The starting design was a 63-residue minibinder directed at the reverse transcriptase zinc-binding domain-containing protein of Dendrobium catenatum. Nothing described here was measured: the structures and the effects of all mutations are computational predictions.

Target sequence: MLYFVDYDKVTWHKFIWHKHYAIRFSSFAWLAVMKGLKTADILSERNIYINPICPLCEKEEESILHLFFQCDFSFEVLITLIPDAGNFLLRPTILQIFEFLDEIQRFNSNERNFSFLMICCLVYFIWRERNSRRFMQKKASPMVVLNLAASAIVLKSRRWKIWENFAASFPSCYIRQTGFQVDQTPATGL

Starting design: SEEDLREMMRIIIEAQMDPGLMNREETKELLMLAGKYMGMDKETSDKIADELLDEYEEYKKEQ

Predicted complex (target, then binder):
């Protein structure tokens, strides 16, 4: 029998499982919120040793709250993608940035879902870069991570039929300012 | 949908067990929670979770 999901704390369900979610990005955002991404602080509680210093900024101890978005690296990616996120007095958490985007009155539902997609995508690519540094000994710059995320966002949203309106409605967004367009995305079946 | 739940569960398994950081039982707790969030009944979630965990463990034996 199929159950609906109404948990006691479902206030953020709509941010992650929005109408146009990408399963991979939403799954990683879900893991981040549910503390299912195993940062050094969580692993230390389980007596699993890894270097406790965040591999992205190399300055502070790693935790979910640090990675998203106290970290200088991840915050640079965030505010470059979404400059309005720089208006926070304190760097936001994942839920705080979702709530901020949800409260933007001029957004229609597609623009709101696009903004949620952007955050979920950032969580995925930041976590991927974190793992690349810890386990593959490969480092990408914040700009490389941002461009990978931007490309993935454009690819996922290319069929929403609102792309031109999104660019006008979200003029400060990195994707609009750098000229990322639907025709720049790969058209492969892979 | 059940297909999306399977994909989500695969992602969770890879995230938890691929570096070998979490054991099967700990990982399964997250898989069952994912099923709840996706609106899947407990019995279906349990069956899919065990199936995917078995597939993962068989895959790792071949490594």

The binder met the target with two helices and the loop between them. On helix 1, D4 hydrogen-bonded to target Y21, and D4 and E7 lay against target I23. Binder M8, I11 and I12 covered a largely hydrophobic surface formed by target W17, R24, S27, F28, W30 and L31, while Q16 hydrogen-bonded to the backbone of target G36. In the loop, L21 rested on target L43, and M22 on target K38 and R46. On helix 2, E26 formed a salt bridge with target R46, and L33, A34, Y37 and M38 lay across target W12, W17, W30 and M34.

Each mutant was built from the best design so far, called the working design, and compared with it. All mutations were in the binder.

## Mutant 1: E26P

E26P, in helix 2, was predicted to be tolerated. The salt bridge to target R46 disappeared and the proline made no lasting contact, while binder K36 gained one with target D8. The bridge therefore seemed dispensable, although removing it brought no benefit, and the starting design was retained.

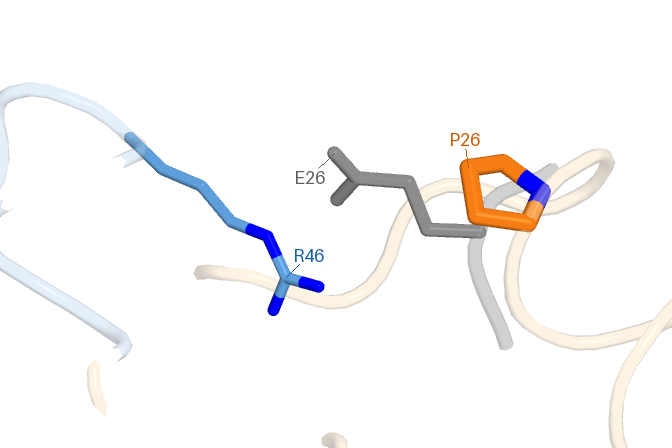
E26P beside target R46, with the old side chain in gray, the new one in orange and the target in blue. In every panel, a dashed line is a polar contact in that particular model; some don't hold up in repeat predictions, and the text doesn't count them.

## Mutant 2: D4E and L30V

Together, D4E in helix 1 and L30V in helix 2 were predicted to be advantageous. The longer acid at position 4 kept the hydrogen bond to target Y21 but left I23. Where L30 had only grazed target W30, L31 and G36, valine settled against W30.

The binder also shifted. Its I11 reached target I23, E14 formed a salt bridge with target R24, and A15 met target F28, while M38 lost target W17. A closer fit of helix 1 may explain the gain, but neither mutation could be credited alone. Both entered the working design.

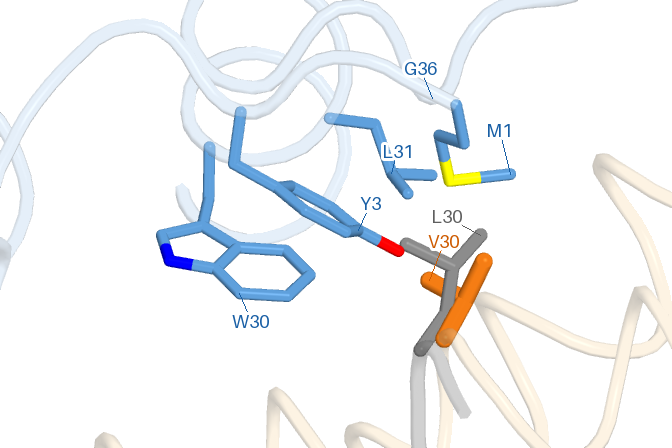
L30V with target M1, Y3, W30, L31 and G36.

## Mutant 3: A15D

The helix 1 mutation A15D was predicted to be advantageous. Aspartate preserved the alanine's contact with target F28 and added a hydrogen bond to target W127, and binder M38 regained target W17. A tryptophan's indole NH is a good donor for a carboxylate, so the aspartate probably supplied a polar partner that alanine could not. D15 was carried forward.

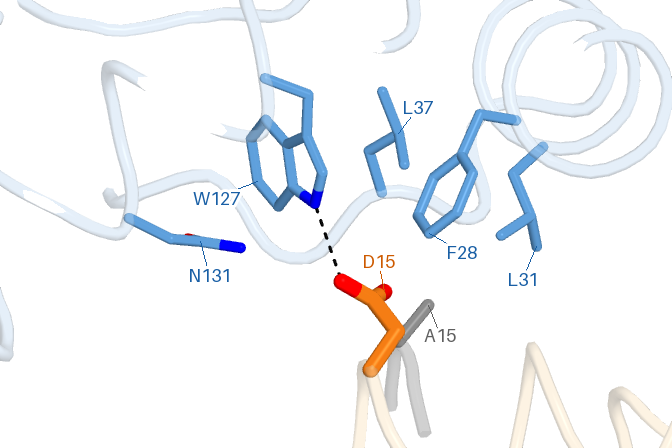
A15D with target F28, L31, L37, W127 and N131.

## Mutant 4: L21V

In the loop, L21V was predicted to be severely damaging. The leucine, which by now rested on target F135, gave way to a valine that touched target L43 instead. Valine is shorter and branches close to the backbone, so it may have been unable to reach the aromatic ring or to support the same loop shape. Leucine was kept.

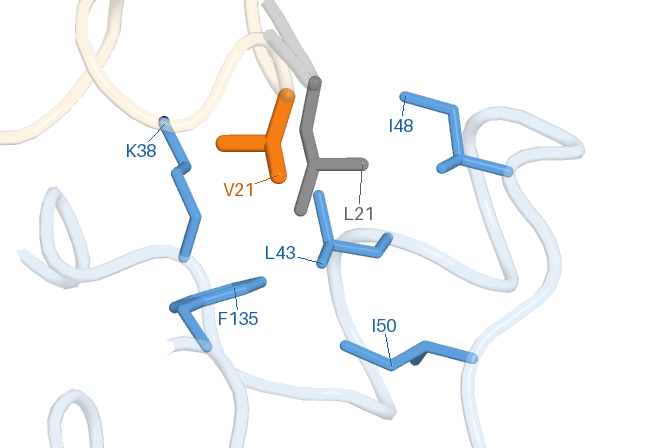
L21V with target K38, L43, I48, I50 and F135.

## Mutant 5: D15I

D15I was predicted to be highly damaging. Isoleucine held on to target F28 and added L31, but could not hydrogen-bond to target W127. Binder P19 and L21 also lost target F135, and E26 lost target R46. Extra hydrophobic contact apparently could not make up for the missing bond and the disturbed loop, and D15 stayed.

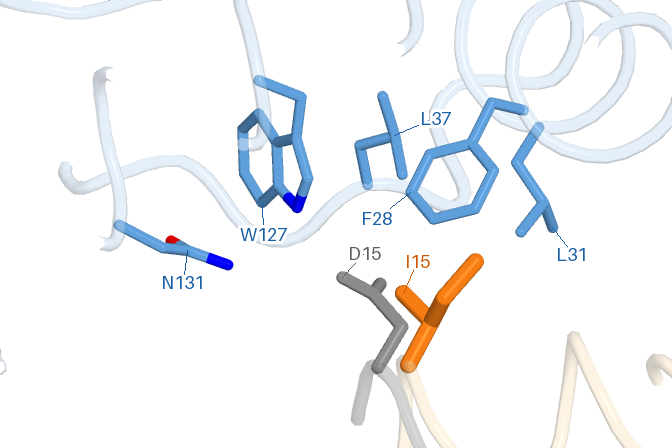
D15I with target F28, L31, L37, W127 and N131.

## Mutant 6: Y37I

Y37I, in helix 2, was predicted to be tolerated. Tyrosine had lain among target Y7, W12, H13, W17 and W30, hydrogen-bonding to H13 and W17. Isoleucine gave up those bonds and the W12 contact but kept the rest. Elsewhere, binder I11 lost target I23 and L21 lost target F135. Hydrophobic contact seemed sufficient in this aromatic cluster, though without a gain Y37 remained.

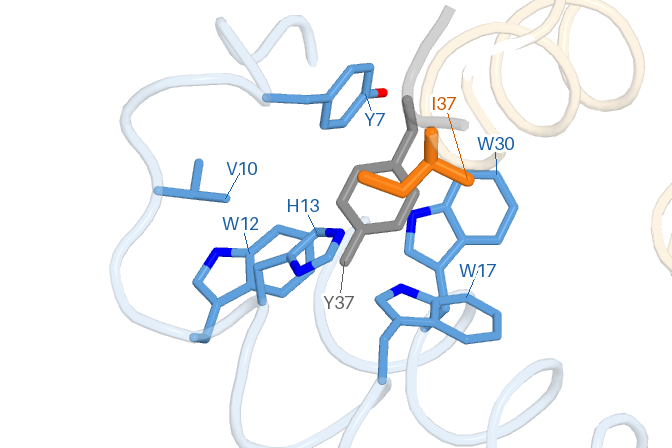
Y37I with target Y7, V10, W12, H13, W17 and W30.

## Mutant 7: M38K

Further along helix 2, M38K was predicted to be advantageous. Methionine had rested against target W17, which the lysine only brushed, and a salt bridge appeared between binder E29 and target R46. That distant bridge may have helped, but the local contacts did not explain the gain. The lysine joined the working design.

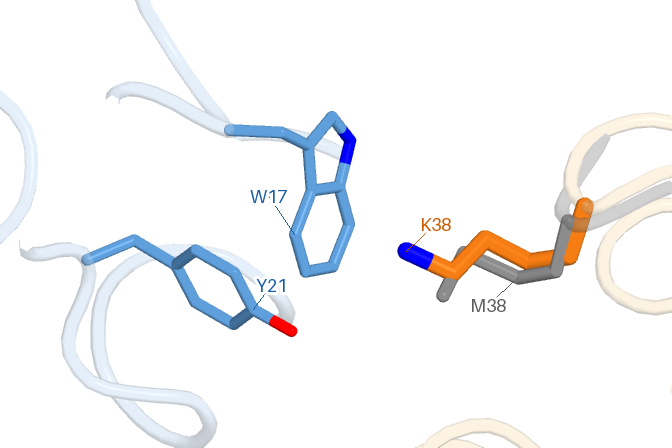
M38K with target W17 and Y21.

## Mutant 8: M8Y

M8Y, in helix 1, was predicted to be severely damaging. Methionine had fitted against target W17 and W30, whereas the mutant could not be placed reliably on the target, leaving its contacts unknown. A rigid, bulky ring may not fit where a flexible chain could adapt to the tryptophans. M8 was retained.

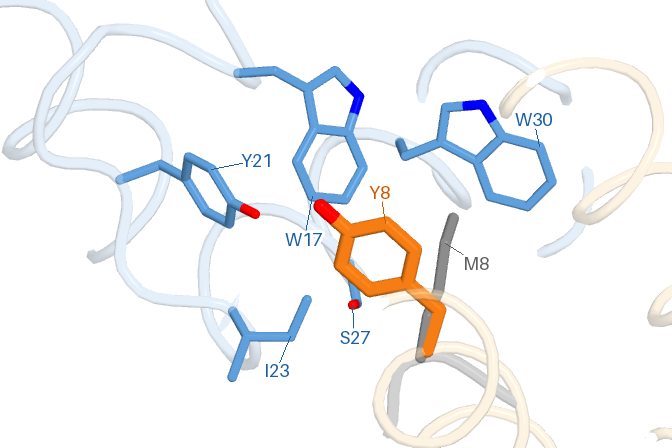
M8Y, laid onto the earlier design's pose, with target W17, Y21, I23, S27 and W30.

## Mutant 9: E7W and E26Q

The combination of E7W in helix 1 and E26Q was predicted to be tolerated. Tryptophan made less contact with target I23 than glutamate had. E26 was by now only skimming target R46, and glutamine similarly skimmed R46 and I48, while binder L21 gained target I50. Both positions appeared peripheral, and neither mutation was adopted.

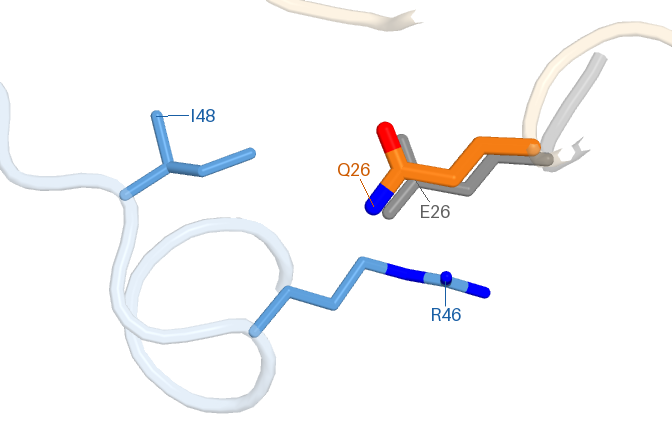
E26Q with target R46 and I48.

## Mutant 10: E26D

E26D was likewise predicted to be tolerated. The shorter acid turned a marginal contact with target R46 into a close one with a salt bridge. Exposed ion pairs often contribute little, and binder E29 already paired with this arginine in the working design, which may explain the lack of gain. Glutamate was kept.

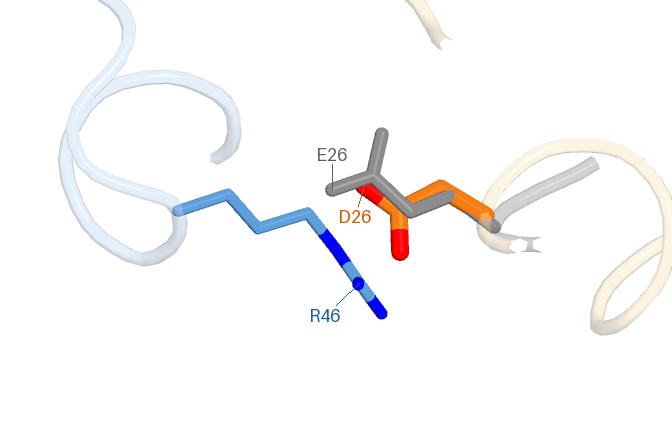
E26D beside target R46.

## Mutant 11: Y37K

Y37K was predicted to be highly damaging. Lysine kept a hydrogen bond to target H13 and a contact with W17, but lost W12, W30 and the bond to W17. Binder L33 also exchanged target M34 for L2. Since isoleucine had been accepted without hydrogen bonds, the likelier causes were the loss of W30 and a charge placed among aromatic rings. Y37 remained.

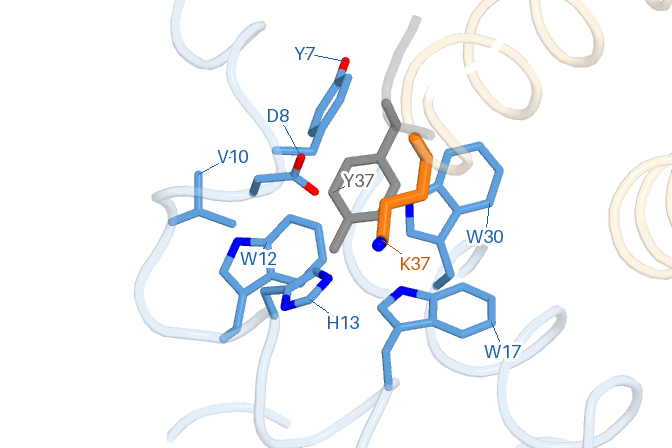
Y37K with target Y7, D8, V10, W12, H13, W17 and W30.

## Mutant 12: E26R and A34L

Paired in helix 2, E26R and A34L were predicted to be damaging. Arginine lay against target R46, bringing like charges together, and leucine met target W30 as alanine had. Helix 1 rearranged its contacts: E4, M8 and I12 gained target I23, Y21 and W30, respectively, while M8 lost W30 and I11 lost S27. Repulsion, crowding at W30 or both could have been responsible, and the pair was discarded.

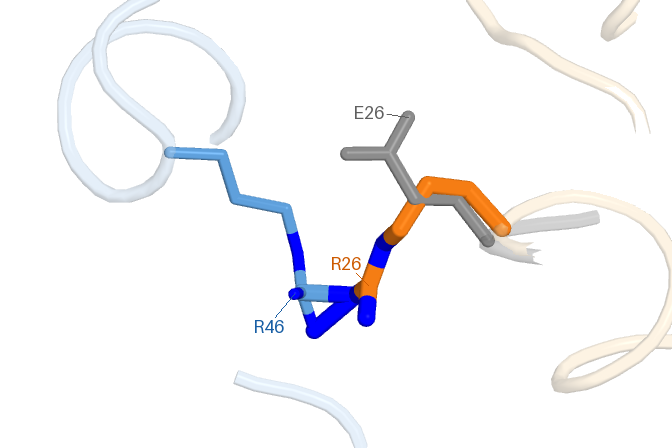
E26R beside target R46.

## Mutant 13: V30I

V30I was predicted to be tolerated. In the working design, valine now made only glancing contact with target W30, L31 and K38, and isoleucine did the same while also brushing G36. There was apparently room for the extra carbon but little for it to grip, so V30 stayed.

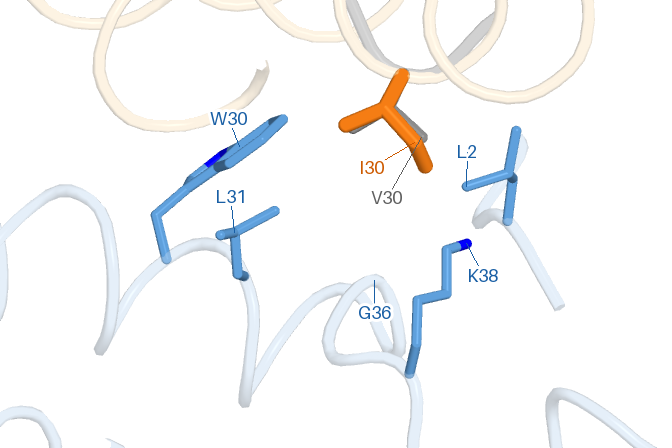
V30I with target L2, W30, L31, G36 and K38.

## Mutant 14: E26Y and A34Y

Introducing E26Y with A34Y was predicted to be severely damaging. Unlike the loosely engaged glutamate, Y26 hydrogen-bonded to the backbone of target G36 and lay against K38, I42 and R46. Y34 retained the contact with target W30, and binder M8, Q16 and L21 made new interactions with target S27, K38 and I50, respectively.

These added contacts did not account for the decline. Bulk at position 34 was a plausible cause, as both mutants enlarging it had fared poorly, but each also altered position 26. Neither tyrosine was kept.

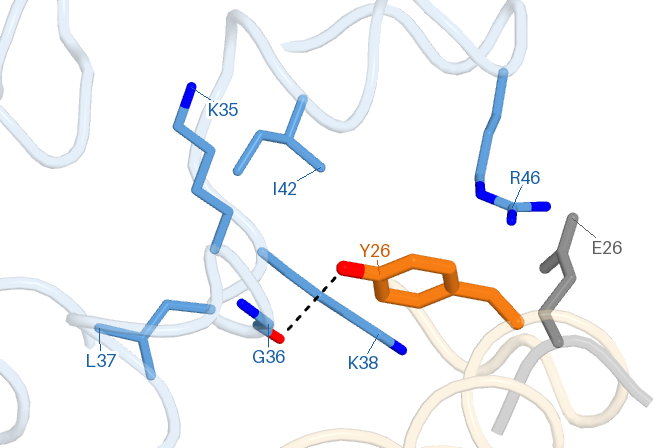
E26Y with target K35, G36, L37, K38, I42 and R46.

## Mutant 15: Y37L

Y37L was predicted to be tolerated. Leucine kept target W17 and W30 while giving up W12, H13 and the hydrogen bonds. Binder L21 gained target I50, V30 gained target W30, and binder K38 hydrogen-bonded to target Y21. As with isoleucine, an uncharged side chain spanning W17 and W30 seemed to suffice. The working design was unchanged.

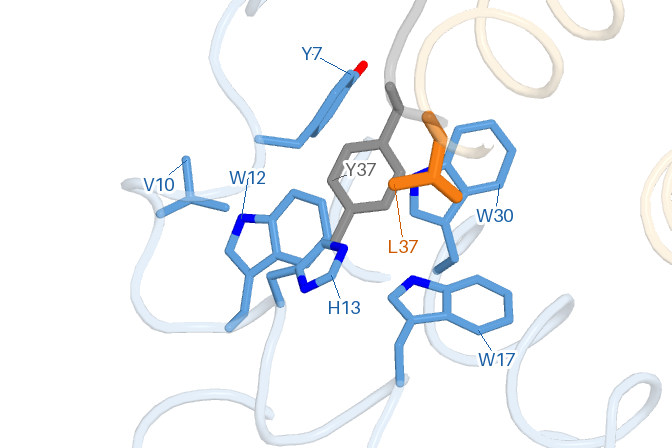
Y37L with target Y7, V10, W12, H13, W17 and W30.

## Mutant 16: E26M

E26M was predicted to be tolerated as well. Methionine lay along target R46 and I48, where glutamate had scarcely engaged R46, and binder L21 gained target I50. Hydrophobic contact here seemed worth no more than a salt bridge, and E26 remained.

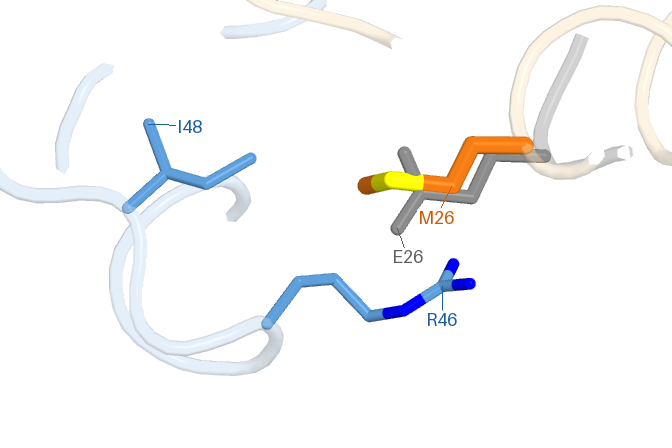
E26M with target R46 and I48.

## Mutant 17: A34G

On its own, A34G was predicted to be damaging. The alanine methyl group had sat against target W30, which glycine hardly reached. Losing that contact, perhaps together with glycine's tendency to destabilize helices, probably caused the decline. Alanine was retained.

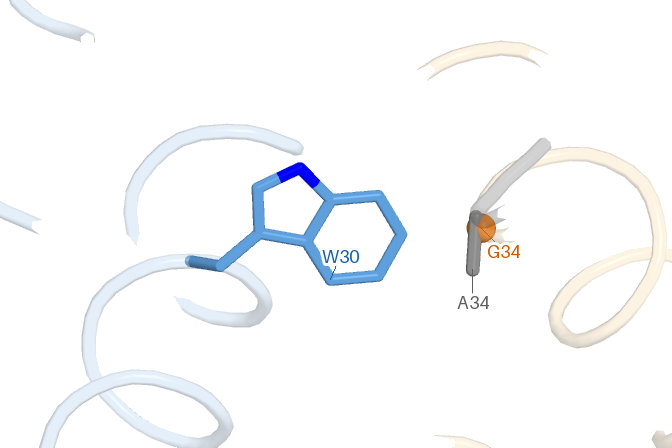
A34G beside target W30.

## Mutant 18: D15F

D15F was predicted to be severely damaging. Phenylalanine kept the contact with target F28 but not the hydrogen bond to W127. Binder Q16 also lost its contact with target K38, and E29 its salt bridge with target R46. As with isoleucine, a larger nonpolar group seemed both to leave W127 without its partner and to unsettle other contacts. D15 was kept.

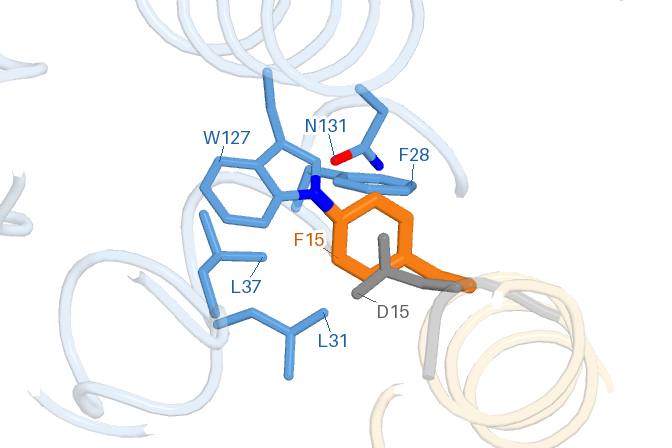
D15F with target F28, L31, L37, W127 and N131.

## The final design

The best design was mutant 7, which carried D4E, A15D, L30V and M38K. It was predicted to be far better than the starting design, and its interface was modelled with confidence.

Final design: SEEELREMMRIIIEDQMDPGLMNREETKEVLMLAGKYKGMDKETSDKIADELLDEYEEYKKEQ

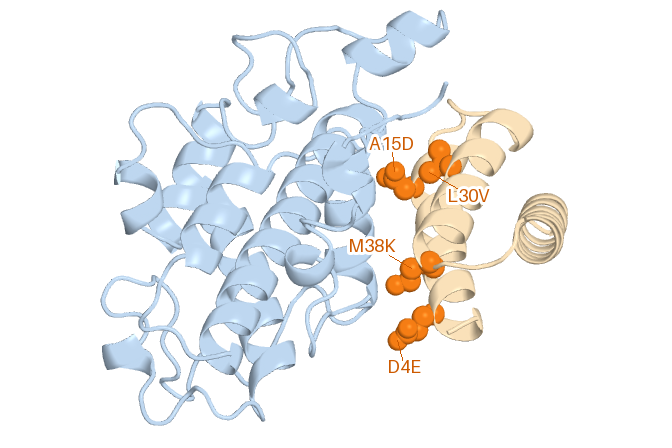
The final complex, with the target in pale blue, the binder in pale orange and side chains that differ from the start as orange spheres.

## What the predictions favor

The predictions favored a close hydrophobic fit around target W17 and W30, with polar contacts alongside it. The binder did best with flexible methionine rather than tyrosine at position 8, and with alanine rather than glycine at 34, where larger residues were suspect but never tested alone. Position 37 called for a hydrophobic or aromatic residue reaching both tryptophans: tyrosine, isoleucine and leucine served, whereas lysine should be avoided. Binder I11, I12 and L33 completed this surface but were not varied.

At position 15, the predictions favored aspartate, hydrogen-bonded to target W127, and strongly disfavored isoleucine and phenylalanine. In the loop, leucine at 21, beside target F135, was much preferred to valine. Lysine was favored over methionine at 38, and E4 and V30 were favored as a pair, with isoleucine also acceptable at 30.

Around this core, binder E4, E14, Q16 and E29 made polar contacts with target Y21, R24, G36 and R46, respectively, although their individual worth was not established. Position 26 accepted varied side chains without benefit, and arginine and tyrosine there appeared only in damaging pairs. Overall, the predictions rewarded the right size and chemistry at positions 8, 15, 21, 34 and 37 more than added contacts at the rim.